Substitutions in a minibinder against a bacterial tRNA methyltransferase

The target is bacterial tRNA (cytidine(34)-2'-O)-methyltransferase.

Target sequence: MPKIVLFNPEIPPNTGNIARLCVATDCELHLIKPLGFSLSDRYLKRAGLDYWEYLKLFVHNSFQDFLEVHNGDLYFFSSKGTKIYTQIDYKEDDYLIFGSETLGFPSNIFEDFKDRIYTIPMFGKVRCLNLSNSVAIVLYEALRRLRGF

Starting minibinder sequence: MIEVSKEEENLYLLRVDVPLLGRTLLYQGLFAAERDPDGTIDAMLMAFVFKGETQEEREALVEFVRENLEALKELVREFVRRQ

Modelled complex:
Amino acid sequence: MPKIVLFNPEIPPNTGNIARLCVATDCELHLIKPLGFSLSDRYLKRAGLDYWEYLKLFVHNSFQDFLEVHNGDLYFFSSKGTKIYTQIDYKEDDYLIFGSETLGFPSNIFEDFKDRIYTIPMFGKVRCLNLSNSVAIVLYEALRRLRGF
Amino acid sequence: MIEVSKEEENLYLLRVDVPLLGRTLLYQGLFAAERDPDGTIDAMLMAFVFKGETQEEREALVEFVRENLEALKELVREFVRRQ
């Protein structure tokens, strides 16, 4: 099953929506600190009352700590990517990595992982999607490829 | 070893040494816990904290937590009652 990684997420409702998505799909959810909110946030507790205990949530103190434990290919999703998310040959153990809501990824990610950066094409007047929508789009393309639907 | 520490307001780190896979593994989990107005303590597992564990070790720890979740919550509740 692909794994979802949120790099420095800032907005509790986005993380809450993604958490529910990960429970529904049985995907791991990884958060890279610093977070823009506490894991004790009341919004997260209320949103997760029915399902949070089924969530495979992992918190990493840094991106480097995550890199030391990951066991699959890394793909980064950014509006600044030049390759389209549907071009990935998705594998069961892939990590699908999304930047923070306001800052995206730091420049060293774009430098160190330049061949791993993909985008969702935009056809309208906004330049990027809400984080939870981006995660859902990419995850279900990966699942469509892996499950053949 | 069993240790609970306060990380933030209403957020607690539980650390437990667990015999798994023929050795002692360290479980670390973040729990949200707070007193309700009626004095009861509502505790909820929010996240695992891993550092250096292999995939097999992570899977074993996740299974351990699923099988023992109420006991782990009670360790956090007991700590909060003493605060």

Nothing here has been assayed; all structures and effects on binding are model predictions.

Trial 1 puts tyrosine in place of Phe48 and glutamine in place of Val49, both on the binder's fourth strand. The variant outperforms the starting design in silico and becomes the parent sequence. Tyr48 keeps the backbone hydrogen bonds to target Leu57 and Val59 and still rests against target Phe58. Gln49 extends a faint contact with target Val59 to Lys33 and Asn61, and binder Arg66 no longer sits near the like charge of target Lys56. Neither substitution can be credited alone.

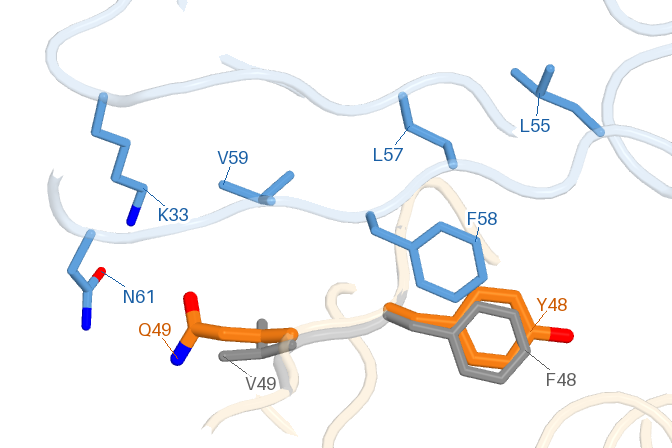
Tyrosine in place of Phe48 and glutamine in place of Val49 near target Lys33, Phe58 and Val59, with old side chains gray, new ones orange and target residues blue. Each close-up shows one of several predicted models, with close polar atoms joined by dashes; the description keeps to bonds found in a majority of the models.

Trial 2 has tryptophan in place of Met46 on the fourth strand and aspartate in place of Arg66 on the helix. It is a far poorer predicted binder than the parent sequence. Met46 had nestled among target Leu39, Lys45 and Trp52, and Arg66 had hydrogen-bonded to the backbone of target Tyr54; the variant cannot be placed reliably at all. The indole may be too bulky, although the charge reversal could contribute.

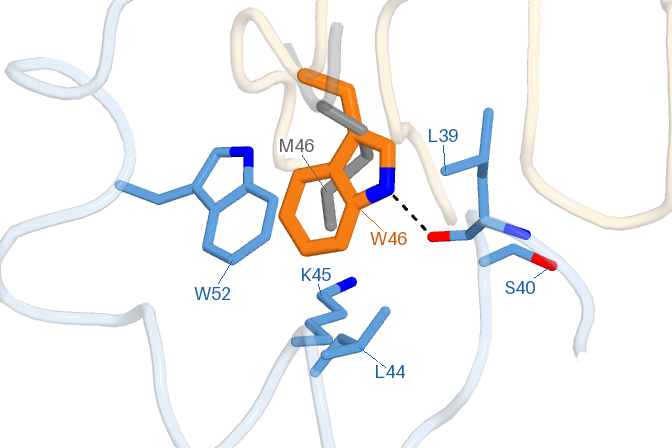
Tryptophan in place of Met46, with target Leu39, Lys45 and Trp52.

With leucine in place of Met46 in trial 3, the modelled interface deteriorates sharply. Leucine retains the contacts with target Leu39 and Trp52 but not Lys45, while binder Leu11 parts from target Leu39 and binder Ala32 from target Lys45. Hydrophobicity alone seems insufficient here, perhaps because a shorter, branched side chain fits poorly.

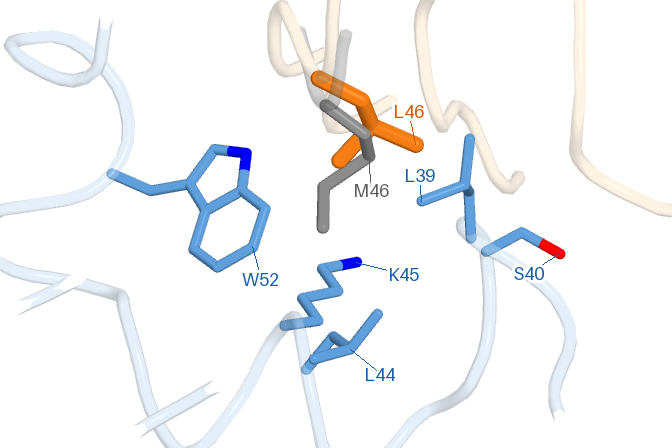
Leucine in place of Met46, with target Leu39, Lys45 and Trp52.

Trial 4, aspartate in place of Val62 on the binder's helix, is predicted to be harmful. Valine lies against target Phe58, whereas aspartate finds no lasting partner, and binder Met46 loses target Leu39. A carboxylate is probably a poor neighbor for this aromatic ring, since it is costly to shield from water.

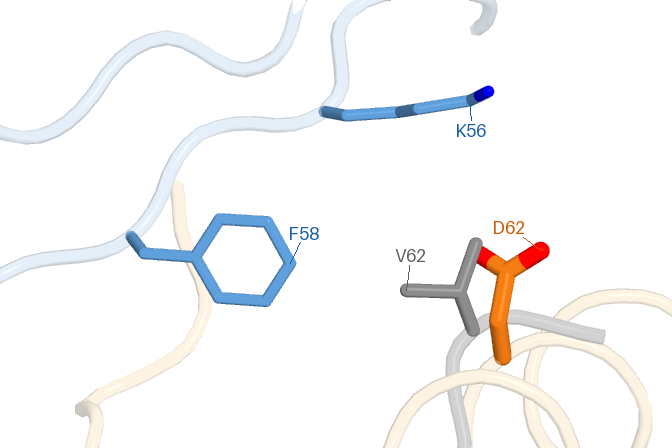
Aspartate in place of Val62, with target Lys56 and Phe58.

Trial 5 combines histidine in place of Ala32, tryptophan in place of Met44, valine in place of Ala47 and isoleucine in place of Gln55. It greatly underperforms in silico, and no dependable binding arrangement emerges. The first three are strand residues that had between them touched target Ser40, Lys45, Trp52 and Leu57, while Gln55 on the helix had hydrogen-bonded to target Asn71. Crowding of the sheet face is plausible, but no single cause is isolated.

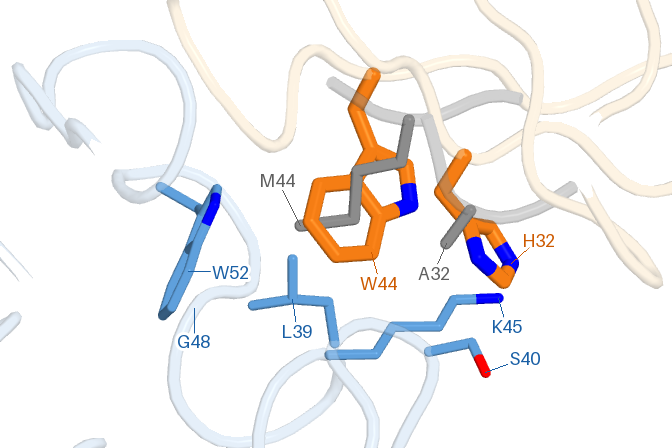
Tryptophan in place of Met44 and histidine in place of Ala32, with target Ser40, Lys45 and Trp52.

In trial 6, glutamine in place of Met46 and isoleucine in place of the binder's loop residue Glu53 are together predicted to be harmless, and the parent sequence stays. Gln46 keeps the backbone bond to target Trp52 and the contact with target Leu39, adding a hydrogen bond to that leucine's backbone. This may offset its lost packing against target Lys45 and Trp52. Position 53 only grazes target Val69 either way. Glutamine is unbranched like methionine, which suggests that shape matters at position 46.

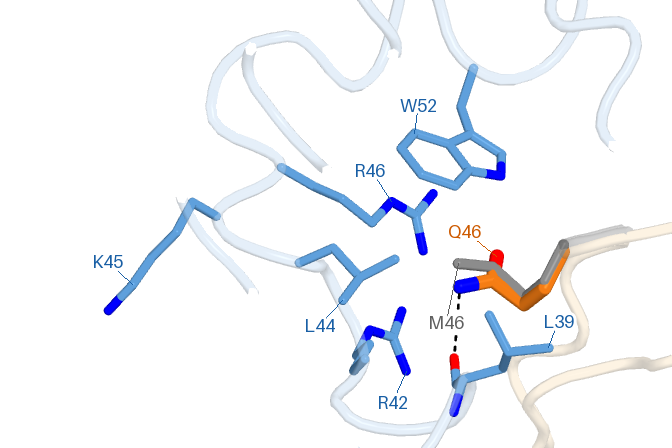
Glutamine in place of Met46, with target Leu39, Lys45 and Trp52.

Trial 7 puts threonine in place of Glu9 in a binder loop and phenylalanine in place of Leu11 on the second strand, giving a much poorer predicted binder. Phe11 still meets target Leu39 and Ser40, but the backbone hydrogen bond from position 9 to Ser40 disappears. Binder Ala32 also loses target Ser40, and binder Met46 loses target Leu39. Either substitution could have disturbed the fit against this target loop.

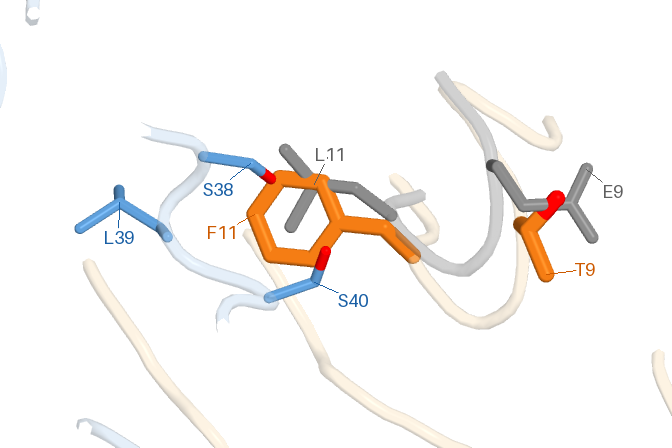
Phenylalanine in place of Leu11 and threonine in place of Glu9, with target Ser38, Leu39 and Ser40.

Aspartate in place of loop residue Asn10 and isoleucine in place of Gln49 leave the modelled interface about as good in trial 8, and neither is kept. Both positions make only glancing contacts before and after, the first with target Ser40 and the second now with target Val59 alone. Binder Arg58 loses its contacts with target Glu28 and Phe58, possibly balanced by its separation from the like charge of target Lys3.

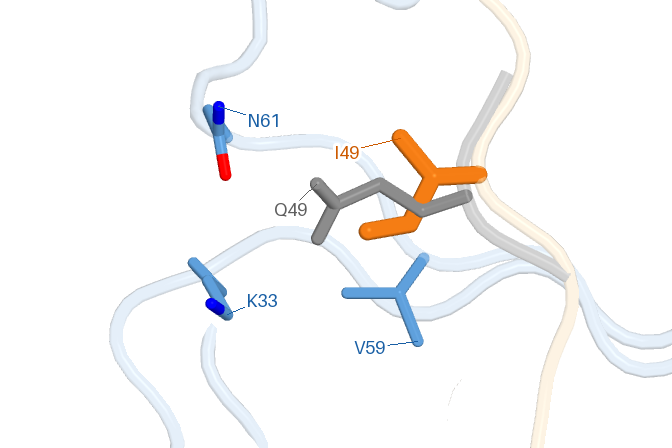
Isoleucine in place of Gln49, with target Lys33, Val59 and Asn61.

Trial 9, histidine in place of Arg58 on the binder's helix, is predicted to be very harmful. Contact with target Phe58 persists, but the salt bridge to target Glu28 becomes a hydrogen bond. Binder Arg66 also gives up its bond to target Tyr54 and approaches the like charge of target Lys56. A short, rigid imidazole may fit here less well than a long, flexible chain.

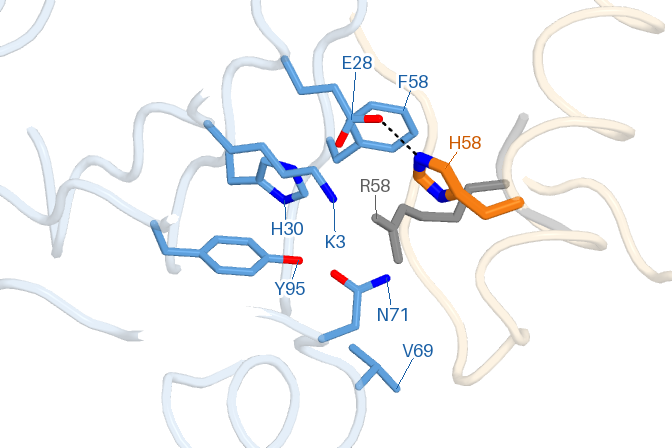
Histidine in place of Arg58, with target Lys3, Glu28 and Phe58.

Trial 10 carries valine in place of Ala32, asparagine in place of Gln49, phenylalanine in place of Lys51 and valine in place of Gln55. It underperforms the parent sequence in silico. Val32, on the third strand, keeps target Ser40 but loses Lys45, and binder Leu11 separates from target Leu39 and Ser40. Val55 touches target Asn71 without a hydrogen bond, while positions 49 and 51 contribute little contact. Extra bulk at position 32 may lift the sheet, though this is not tested alone.

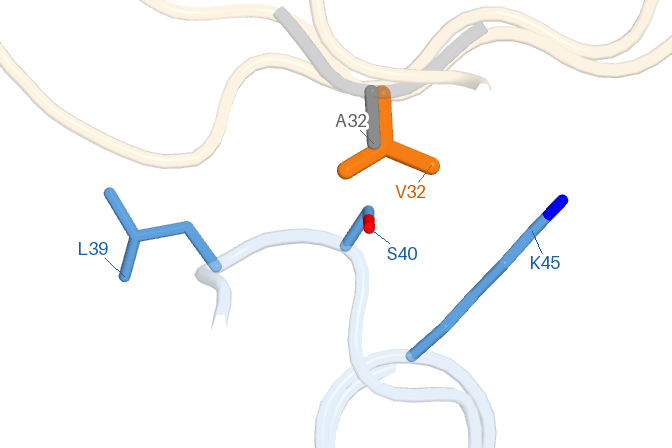
Valine in place of Ala32, with target Leu39, Ser40 and Lys45.

Isoleucine in place of Leu11 makes a poorer predicted binder in trial 11. The side chain still touches target Leu39 and Ser40, and binder Leu30 gains contacts, but binder Glu9 loses its backbone hydrogen bond to target Ser40. Branching close to the backbone may shift the neighboring binder loop.

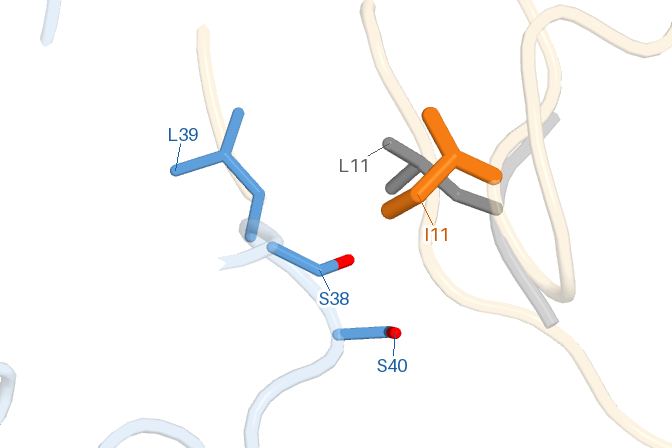
Isoleucine in place of Leu11, with target Ser38, Leu39 and Ser40.

Trial 12 puts valine in place of Ala47 on the fourth strand, and the modelled interface deteriorates severely. Valine reaches target Val59 as well as Leu57, yet binder Glu9 and Ala32 lose their hold on target Ser40, and binder Met46 loses target Leu39. The larger side chain appears to act as a wedge, gaining a local contact at the expense of others.

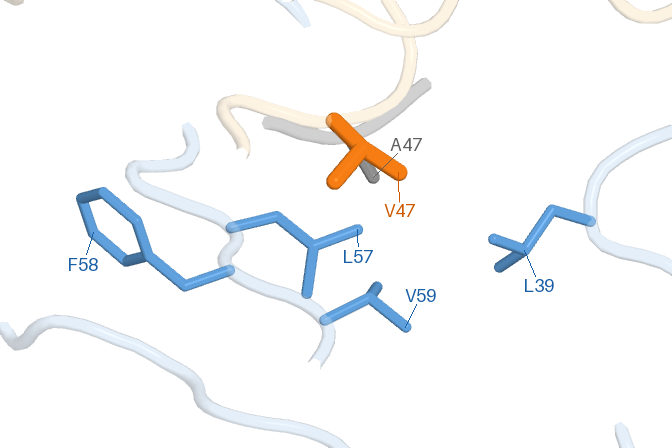
Valine in place of Ala47, with target Leu39, Leu57 and Val59.

Trial 13 has valine in place of Phe50, in the loop after the fourth strand. It far outperforms the parent sequence in silico and replaces it. Val50 keeps the contact with target Phe58, adds target His60 and forms a backbone hydrogen bond with target Val59. Binder Gln49 now hydrogen-bonds to target Lys33 and the Val59 backbone. The smaller residue probably lets the strands pair further, outweighing the loss of the salt bridge between binder Arg58 and target Glu28.

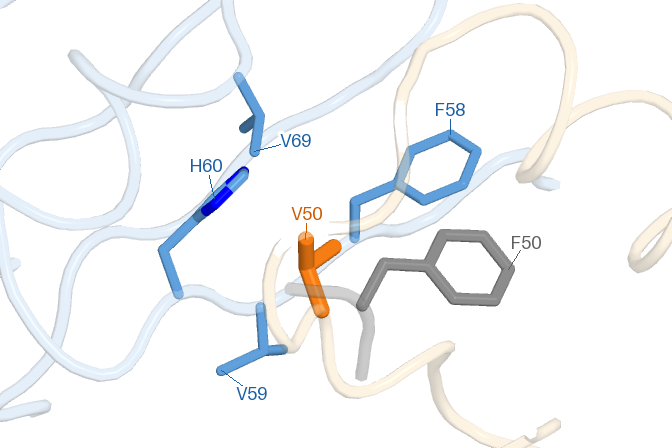
Valine in place of Phe50, with target Phe58, Val59 and His60.

In trial 14, arginine in place of Asn10 and methionine in place of Tyr48 are predicted to be strongly harmful. The binder docks differently: position 48 leaves the target strand from Leu57 to Val59 for target Glu10 and Thr102, and binder Arg10 has no stable partner. An aromatic ring at position 48 may help hold the strand pairing, although an effect of the arginine cannot be excluded.

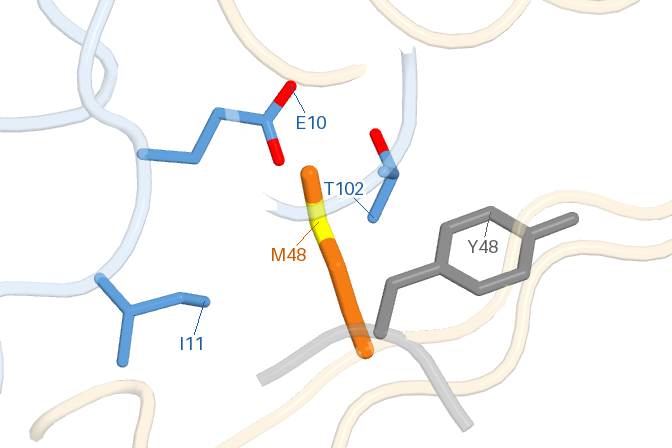
Methionine in place of Tyr48, with target Glu10, Ile11 and Thr102 and the old binder superimposed on the new pose.

Trial 15, leucine in place of Arg66, performs about as well as the parent sequence in silico and is not carried forward. The arginine only brushes target Tyr54 and Lys56, and leucine makes no persistent contact, so this helix position seems peripheral.

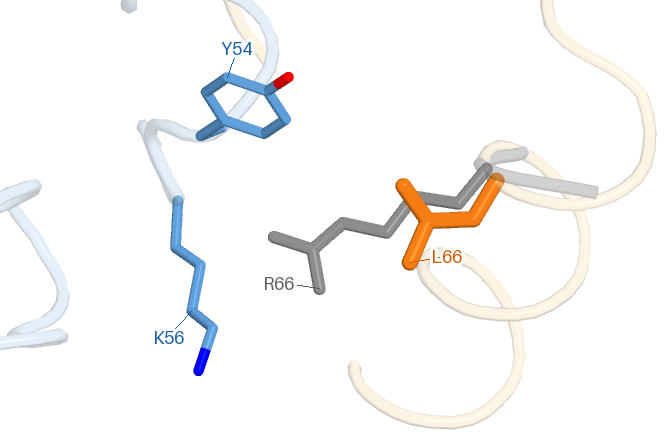
Leucine in place of Arg66, with target Tyr54 and Lys56.

Trial 16 combines proline in place of Glu9, tyrosine in place of Leu30, proline in place of Gln55 and methionine in place of Arg58. The set is predicted to be helpful and enters the parent sequence. Where leucine made only slight contact from the third strand, Tyr30 lies against target Leu39 and hydrogen-bonds to target Lys33. Pro9 preserves the backbone bond to target Ser40, Pro55 touches target Asn71 without the former hydrogen bond, and Met58 stays against target Phe58. The tyrosine's ring and hydroxyl offer a plausible explanation, but the gain belongs to the set.

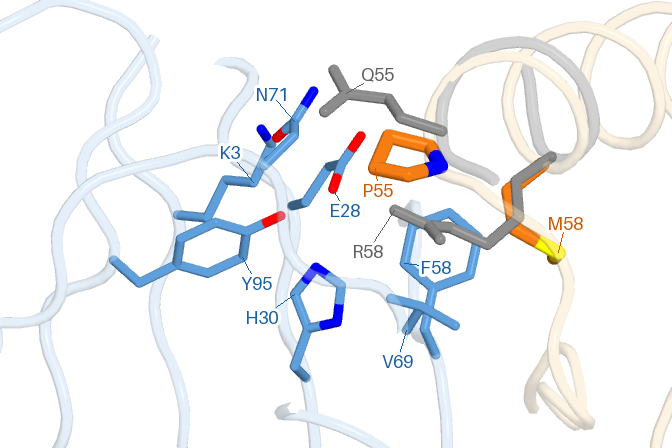
Proline in place of Gln55 and methionine in place of Arg58, with target Glu28, Phe58 and Asn71.

With phenylalanine in place of both Tyr27 and Tyr48, proline in place of Met44 and leucine in place of Glu53, the modelled interface deteriorates in trial 17. Contacts at binder positions 27, 48 and 53 are essentially unchanged. Met44, however, had leaned on target Lys45 and Trp52, and proline scarcely reaches the lysine; binder Met46 also loses target Leu39. Proline lacks a backbone amide hydrogen and may distort the fourth strand, though its effect is not isolated.

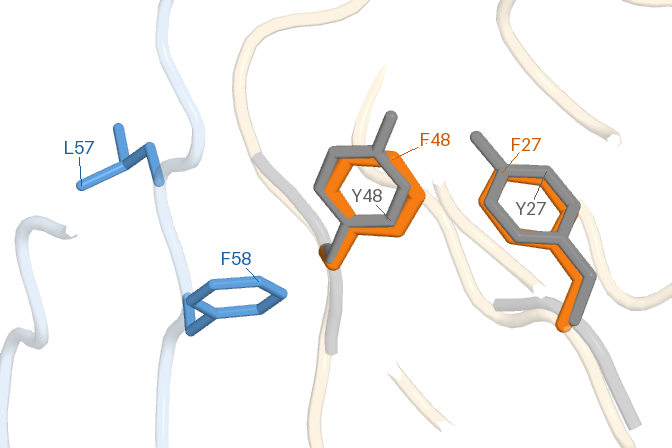
Phenylalanine in place of both Tyr48 and Tyr27, with target Leu57 and Phe58.

The best design is that of trial 16, a far better predicted binder than the start. It differs from the start by carrying Pro9, Tyr30, Tyr48, Gln49, Val50, Pro55 and Met58.

Final sequence: MIEVSKEEPNLYLLRVDVPLLGRTLLYQGYFAAERDPDGTIDAMLMAYQVKGETPEEMEALVEFVRENLEALKELVREFVRRQ

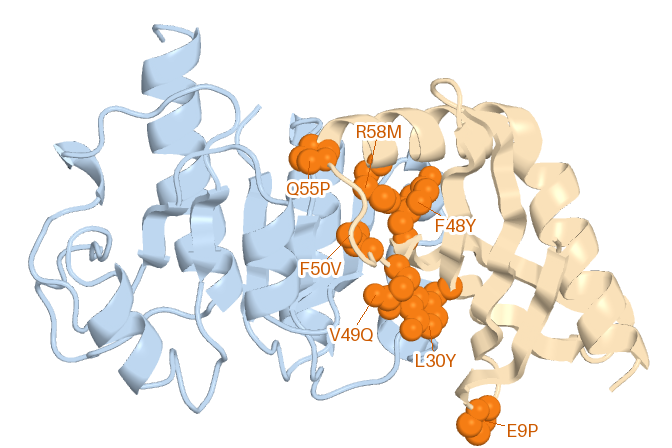
The final complex, with the target pale blue, the binder pale orange and side chains that differ from the start as orange spheres.

The predictions favor a binder whose fourth strand and following loop pair with the target backbone at Leu57 and Val59, using a small alanine at position 47, an aromatic residue at 48 and a compact valine at 50. Around target Phe58 they favor nonpolar valine at binder position 62 and a long, flexible side chain at 58. Toward target Leu39, Lys45 and Trp52, the preferred design presents methionine at 44 and an unbranched residue at 46. Binder Leu11, Ala32 and the backbone at position 9 hold the target loop around Ser40, while binder Tyr30 and Gln49 supply hydrogen bonds to target Lys33. The predictions disfavor branching at binder position 46, added bulk at 47, isoleucine at 11, histidine at 58 and aspartate at 62. Less certainly, since these come only in combination, they also disfavor larger residues at 32 and tryptophan or proline at 44.